# Minibinder design against bacterial gamma-glutamylcyclotransferase

The target is a bacterial gamma-glutamylcyclotransferase.

Target sequence: MTRLATYGSLGPGRPNHHHLAMLNGQWSKGWVRGRLRNEGWGAGQGFPGLVLDPAGEVITVDLLTSQDLPDHWARLDAFEGSEYRRVLTEVTTPEGDFEAHIYVLASAWIDTLAKTASP

Starting binder sequence: MKEVNYKVNLELDPEGRAYLMIVDLDTEISRQSNFKVKDLEKFEEEAIEKAIEVIEELLSDETYIARVTFYKVDEDEEETLIKEKVLEKQ

A model of the two together, with the target as the first chain:
């Protein structure tokens, strides 16, 4: 089962949800740990970007489960643009942990790599 | 017996495709789906029937009372209540 977690403007009732409205599927609530930064194009619209961090804050996400997602990744990647990177992570829900795709700041991947290379 | 409360938003796009968002108000779990409307003048009737079909599938193994409130969402994203319905299965 394919999943997308969103903390930004793609979620239900949010300004860019129309990019996901054509997918058949289920929405539920979940959480990841990380830090929100005023970075990325969404920040100017009130949607800060995410840096995943196991020691970070609890960040609520909307979790879309949909078998339609694989047909749309290229379109969604193009919409998010080069300031974001789509990665896999575990999302915590009341029903357990699930693997999901999530868009994080591209600088977040660089920051994570630098952290791991540092002692 | 399961008691559930659903909110259903239905919206029609310019190409004649209906979009449904069916929200379980207690769990916040929701189902979204879409379909091509057969008769645009009956959009609301077709969307309501489809939403009930989905809800009945979600509850297929249960005895239940489901209270369902249907809203039409316009192009300005304003919600208008169009129907309230109680679904029961014993």
């Amino acid at each position: 089962m394919t999943r997308l977690a969103t903390y930004g403007s793609l979620g239900p009732g949010r300004p860019n949800h129309h990019h996901l409205a054509m997918l058949n599927g289920q929405w539920s609530k979940g959480w990841v740990r990380g830090r929100l930064r005023n970075e990325g194009w969404g920040a100017g619209q009130g949607f800060p970007g995410l840096v995943l961090d196991p020691a970070g804050e609890v960040i609520t996400v909307d979790l879309l489960t949909s078998q339609d997602l694989p047909d749309h990744w290229a379109r969604l990647d193009a919409f998010e643009g080069s300031e974001y990177r789509r990665v896999l992570t575990e999302v915590t829900t009341p029903e357990g942990d699930f693997e999901a795709h999530i868009y994080v700041l591209a600088s977040a991947w660089i920051d994570t790599l630098a952290k791991t290379a540092s002692p | 017996m399961k008691e559930v409360n659903y909110k259903v938003n239905l919206e029609l796009d310019p190409e004649g495709r209906a979009y449904l968002m069916i929200v379980d108000l207690d769990t916040e779990i929701s189902r979204q789906s879409n379909f091509k409307v057969k008769d645009l003048e009956k959009f609301e009737e077709e969307a309501i029937e489809k939403a009930i079909e989905v809800i009945e599938e979600l509850l297929s193994d249960e005895t239940y009372i489901a209270r369902v409130t249907f809203y039409k969402v316009d192009e300005d994203e304003e919600e208008t209540l169009i129907k309230e319905k109680v679904l029961e299965k014993q």

All structures and binding outcomes here come from computation, and none has been measured.

## 1. Y19L + R31Q + N34S

Y19L + R31Q + N34S is favored by the calculation and becomes the parent sequence. On the binder's second strand, L19 lies against target A21 and M22, as tyrosine did. On the third, position 31 shifts its contact from target G25 to Q26. S34 gives up asparagine's side-chain hydrogen bond to target N24, but keeps the bond from its own backbone and the one to the M22 backbone, and now rests against M22.

Binder R17 also reaches target M22, while binder Q32 adds a hydrogen bond to target H17 and contact with A21. Smaller side chains may let the binder sit closer to this loop, though no single substitution can be credited.

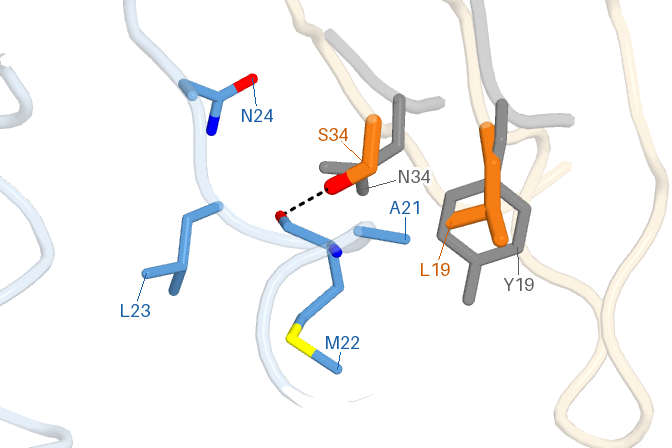
N34S and Y19L beside target A21, M22, L23 and N24, with old side chains in gray, new ones in orange and target residues in blue. These views use one predicted model apiece and draw its polar contacts as dashes; some don't hold up in repeat predictions, and the text doesn't count them.

## 2. E28L + Q32R

With E28L + Q32R, the design falls far behind in the prediction and has no reliable docked structure. Binder E28 only grazes target W27 in the parent sequence. Binder Q32, however, hydrogen-bonds to target H17, W27 and the backbones of L20 and L23, and pairs its own backbone with G25. Arginine is longer and its side chain only donates hydrogen bonds, so it probably cannot stand in for an amide that also accepts them.

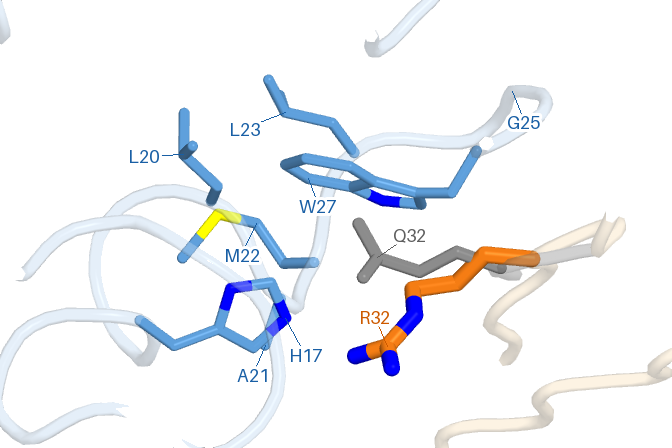
Q32R with target H17, L20, A21, M22, L23, G25 and W27.

## 3. I29N + S33K

The model rates I29N + S33K as more likely to bind, making it the new parent sequence. Binder position 29 trades contact with target Q26 for S28, a small polar neighbor that could suit asparagine. S33 brushes target L23 and N24, whereas K33 brushes only N24. These modest shifts do not clearly explain the gain.

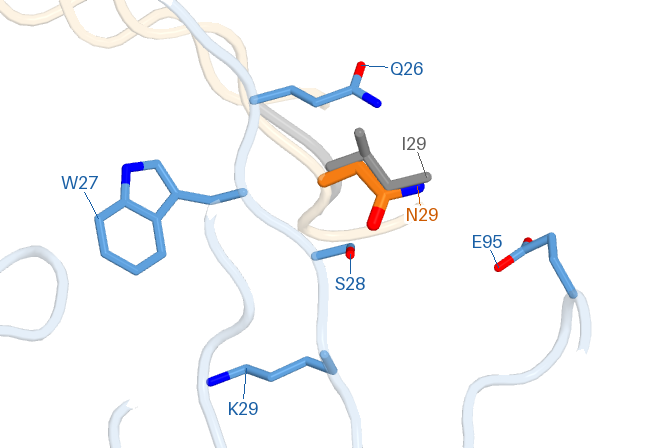
I29N with target Q26, W27, S28, K29 and E95.

## 4. Q32E + K33P

Q32E + K33P is strongly disfavored by the calculation, which cannot place the binder with confidence. Glutamate has glutamine's shape but cannot donate hydrogen bonds to backbone carbonyls such as those of target L20 and L23. Binder K33 contributes little contact, but proline there removes a backbone NH and may distort the strand. Either substitution could be responsible.

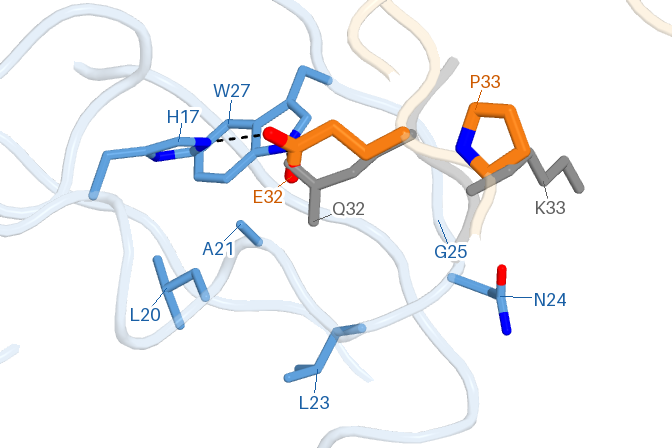
Q32E and K33P with target H17, L20, A21, L23, N24, G25 and W27.

## 5. S30A + K33S

S30A + K33S comes out about level in the prediction, so the parent sequence stays. Binder A30 keeps serine's backbone-to-backbone hydrogen bond with target W27, which needs no hydroxyl. S33 lightly touches target L23 and N24, much as lysine touched N24.

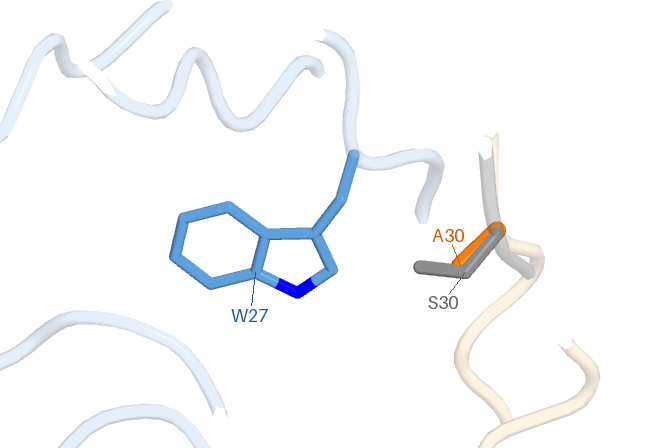
S30A next to target W27.

## 6. L19V + Q32K

By the model, L19V + Q32K is much less likely to bind, and its position on the target is uncertain. Valine has less reach than leucine toward target A21 and M22. Lysine at binder position 32 can donate hydrogen bonds but cannot accept them, and it brings a charge into a closely fitted site. The loss of glutamine's network is the likelier cause.

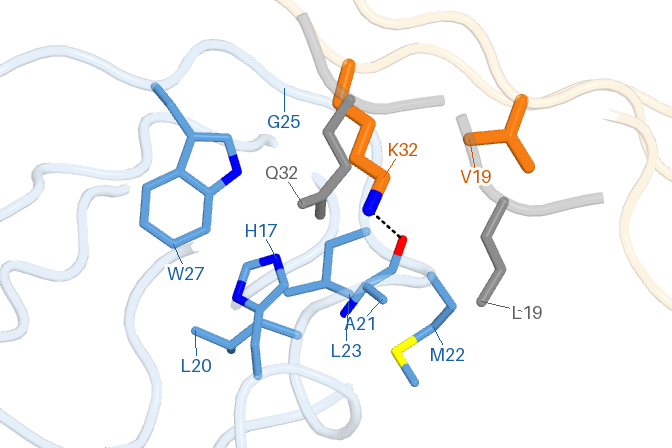
Q32K and L19V with target H17, L20, A21, M22, L23, G25 and W27.

## 7. Q31Y + S34H

The calculation heavily disfavors Q31Y + S34H. Binder Y31 lies against target Q26, which glutamine only skims, and H34 retains serine's contacts with target M22 and N24. The losses are elsewhere: binder R17 and L19 both leave target M22, and binder Q32 loses its bond to target H17. The larger rings may nudge the binder away from its close fit.

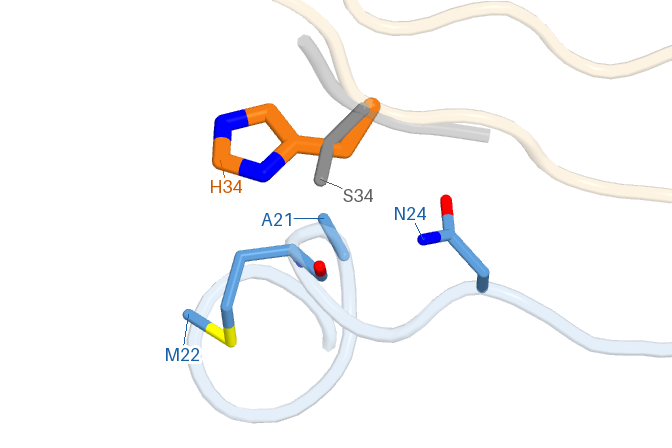
S34H with target A21, M22 and N24.

## 8. L19V + Q32H

L19V + Q32H ends up well behind in the prediction, without a dependable pose. Histidine can both donate and accept, but its rigid ring is unlikely to match the reach of binder Q32 toward target H17, L20, L23 and W27. Since L19V is present here and in step 6, its own effect at target A21 and M22 remains unknown.

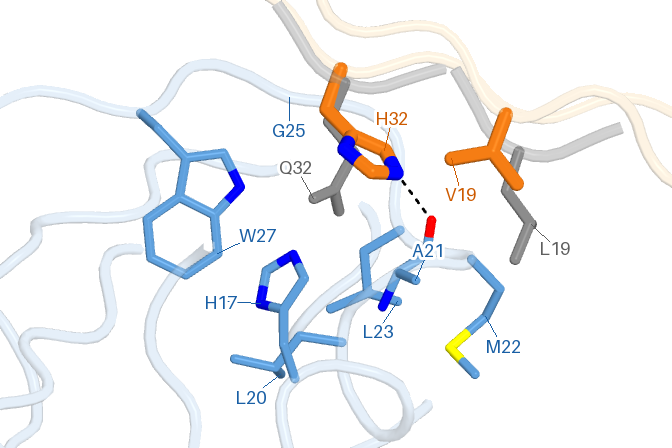
Q32H and L19V with target H17, L20, A21, M22, L23, G25 and W27.

## 9. R17H + L19Q + S30H

R17H + L19Q + S30H is far less likely to bind, according to the model. Binder H30 keeps the backbone bond to target W27 and adds packing against it. However, binder H17 has no stable contact where arginine met target M22, Q19 retains only target A21, and S34 loses its bond to the M22 backbone. Methionine suits nonpolar neighbors such as leucine or arginine's long stem, so uncovering it plausibly outweighs the added contact.

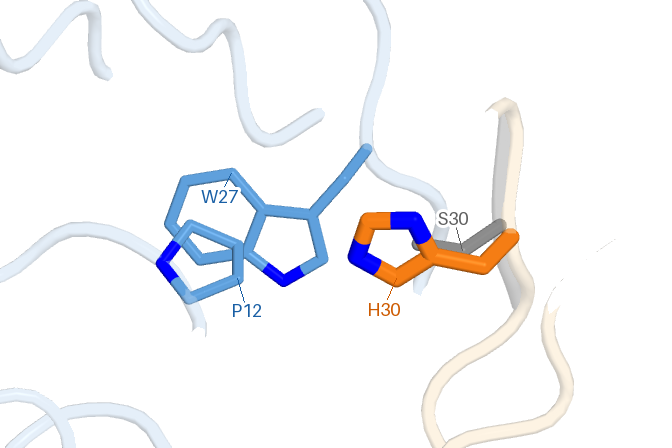
S30H with target P12 and W27.

## 10. Q31S + Q32I

For Q31S + Q32I, the calculation is sharply unfavorable and settles on no trustworthy complex. Binder Q31 has only faint contact with target G25 and Q26, so serine presumably gives up little. Isoleucine at position 32 might pack against target A21 and W27, but its side chain can make none of glutamine's hydrogen bonds.

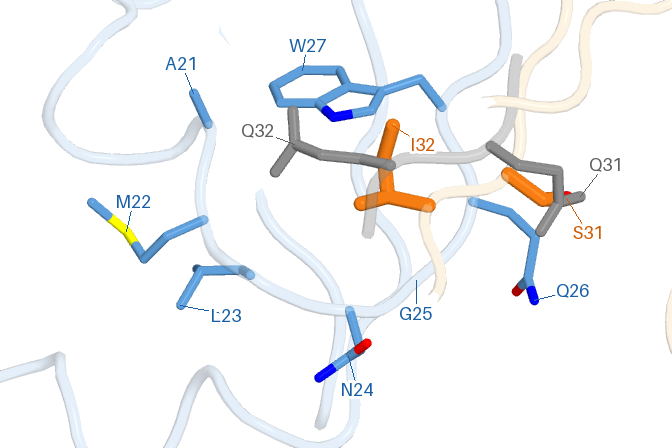
Q32I and Q31S with target A21, M22, L23, N24, G25, Q26 and W27.

## 11. S30T + Q32W

The prediction puts S30T + Q32W far behind, with the binding mode unresolved. Threonine suits strands and could in principle preserve the backbone bond from binder position 30 to target W27. Tryptophan at position 32 is probably too bulky for the space that glutamine occupies among target H17, L23 and W27.

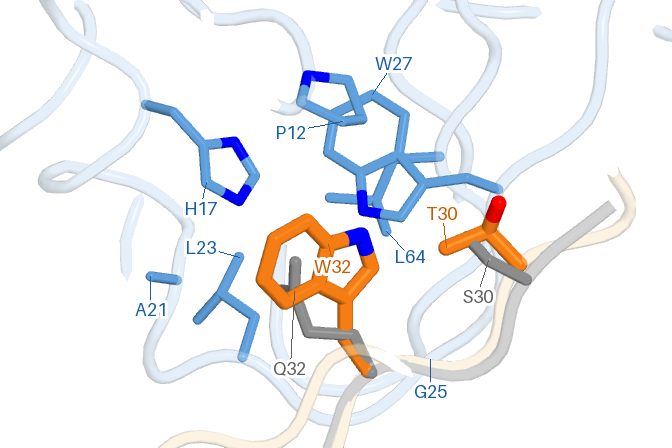
Q32W and S30T, with the variant overlaid on the earlier design's pose, among target P12, H17, A21, L23, G25, W27 and L64.

## 12. S30N + Q32N

S30N + Q32N is also much less likely to bind, by the model, and yields no convincing pose. Asparagine keeps the amide of binder Q32 but is one carbon shorter, which may leave the target L20 and L23 backbones out of reach. N30 is a poor strand former and could also weaken the pairing with target W27.

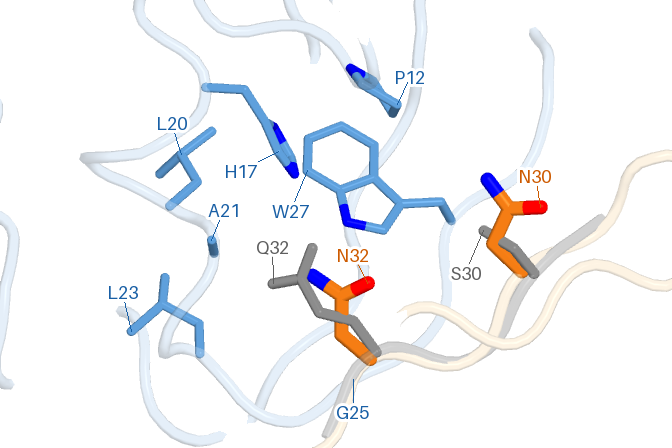
Q32N and S30N with target P12, H17, L20, A21, L23, G25 and W27.

## 13. L19E + N29Q + S30D

L19E + N29Q + S30D is strongly disfavored by the calculation, with no reliable placement even though binder Q32 is retained. E19 puts a charge where leucine covers target A21 and M22, and D30 puts another at the pairing with target W27. Both could be costly in such nonpolar surroundings. N29Q, which lengthens the side chain beside target S28, seems milder.

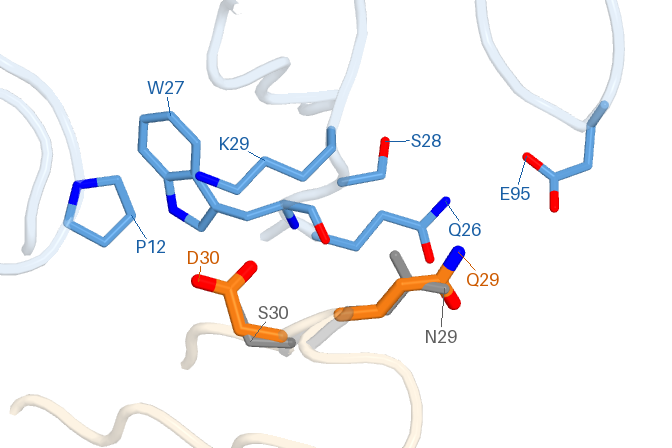
S30D and N29Q, with the variant overlaid on the earlier design's pose, near target P12, Q26, W27, S28, K29 and E95.

## 14. L19F + Q31V

L19F + Q31V comes out behind in the prediction. Binder F19 still meets target A21 and M22, V31 skims G25 and Q26 as glutamine does, and binder K33 gains contact with target N24. But binder R17 loses target M22, and binder Q32 loses A21. Both contacts appeared in step 1, when Y19 was among the residues replaced, suggesting that a ring here holds the loop away.

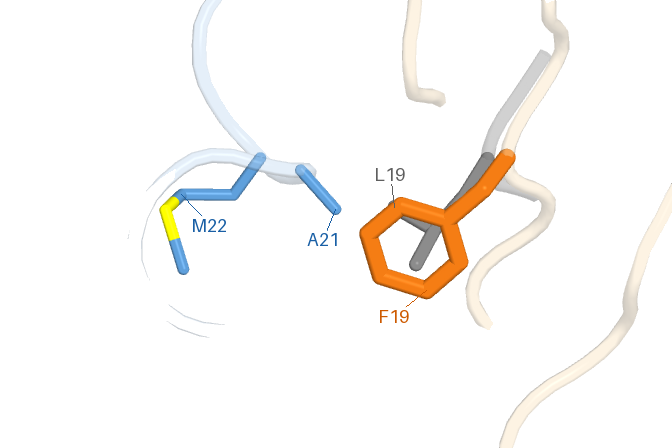
L19F against target A21 and M22.

## 15. L19F + Q31Y

The model finds L19F + Q31Y far less likely to bind. Binder F19 keeps leucine's partners and Y31 presses on target Q26. The same R17 and Q32 contacts disappear as in step 14, and binder M21 also leaves target P12. The two variants differ only at position 31, so tyrosine appears more costly there than valine, in keeping with step 7.

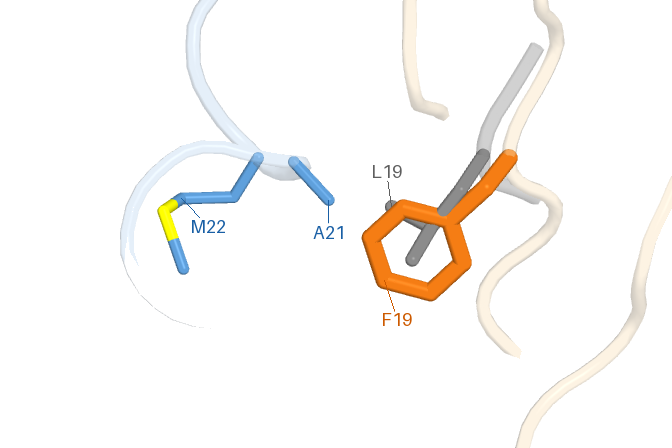
L19F beside target A21 and M22.

## 16. N29I + S30A

N29I + S30A is favored by the calculation and is carried forward. Binder I29 returns from target S28 to Q26, A30 maintains the backbone bond with target W27, and binder Q31 now packs against Q26 too. Isoleucine's preference for strands may help. However, step 3 gained while removing it and S30A was part of a neutral pair in step 5, so neither substitution earns the credit alone.

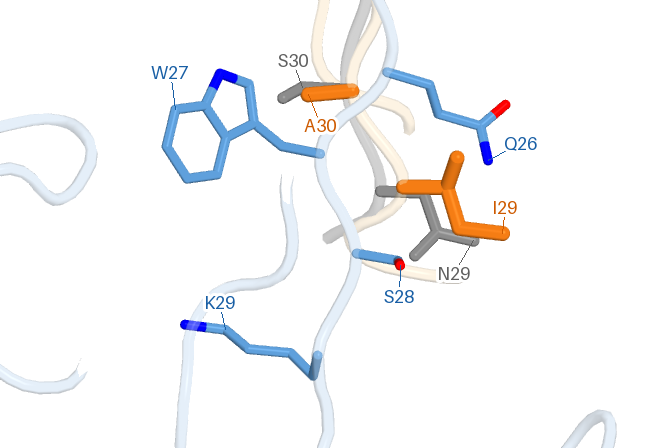
S30A and N29I with target Q26, W27, S28 and K29.

## The best design and what the target wants

The best design comes from step 16 and differs from the start by Y19L + S30A + R31Q + S33K + N34S. It is far ahead of the start in the prediction, with a confidently modelled interface.

Final binder sequence: MKEVNYKVNLELDPEGRALLMIVDLDTEIAQQKSFKVKDLEKFEEEAIEKAIEVIEELLSDETYIARVTFYKVDEDEEETLIKEKVLEKQ

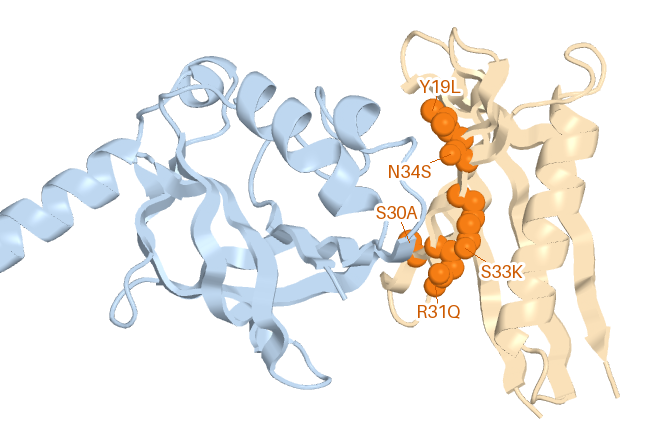
The final complex, with the target in pale blue, the binder in pale orange and side chains that differ from the start as orange spheres.

The predictions favor a binder strand paired with target G25 and W27 through the backbones of positions 32 and 30. Glutamine at 32 appears central, linking target H17, W27 and the L20 and L23 backbones. Every variant replacing it loses a credible pose, although each also carries another substitution.

Around target A21 and M22, the calculation favors compact coverage: leucine at binder position 19, arginine at 17 and a small serine at 34. Binder M21, never varied, provides nonpolar packing on target P12 and W27. Alanine or serine suits position 30, while I29 and Q31 meet target Q26, the glutamine with a hydrogen bond. Position 33 has little contact and accepts lysine or serine.

The substitutions to avoid, judging from the disfavored combinations, are any change at 32, aromatic or polar residues at 19, tyrosine at 31, histidine at 17 or 34, larger side chains at 30, and proline within the pairing strand.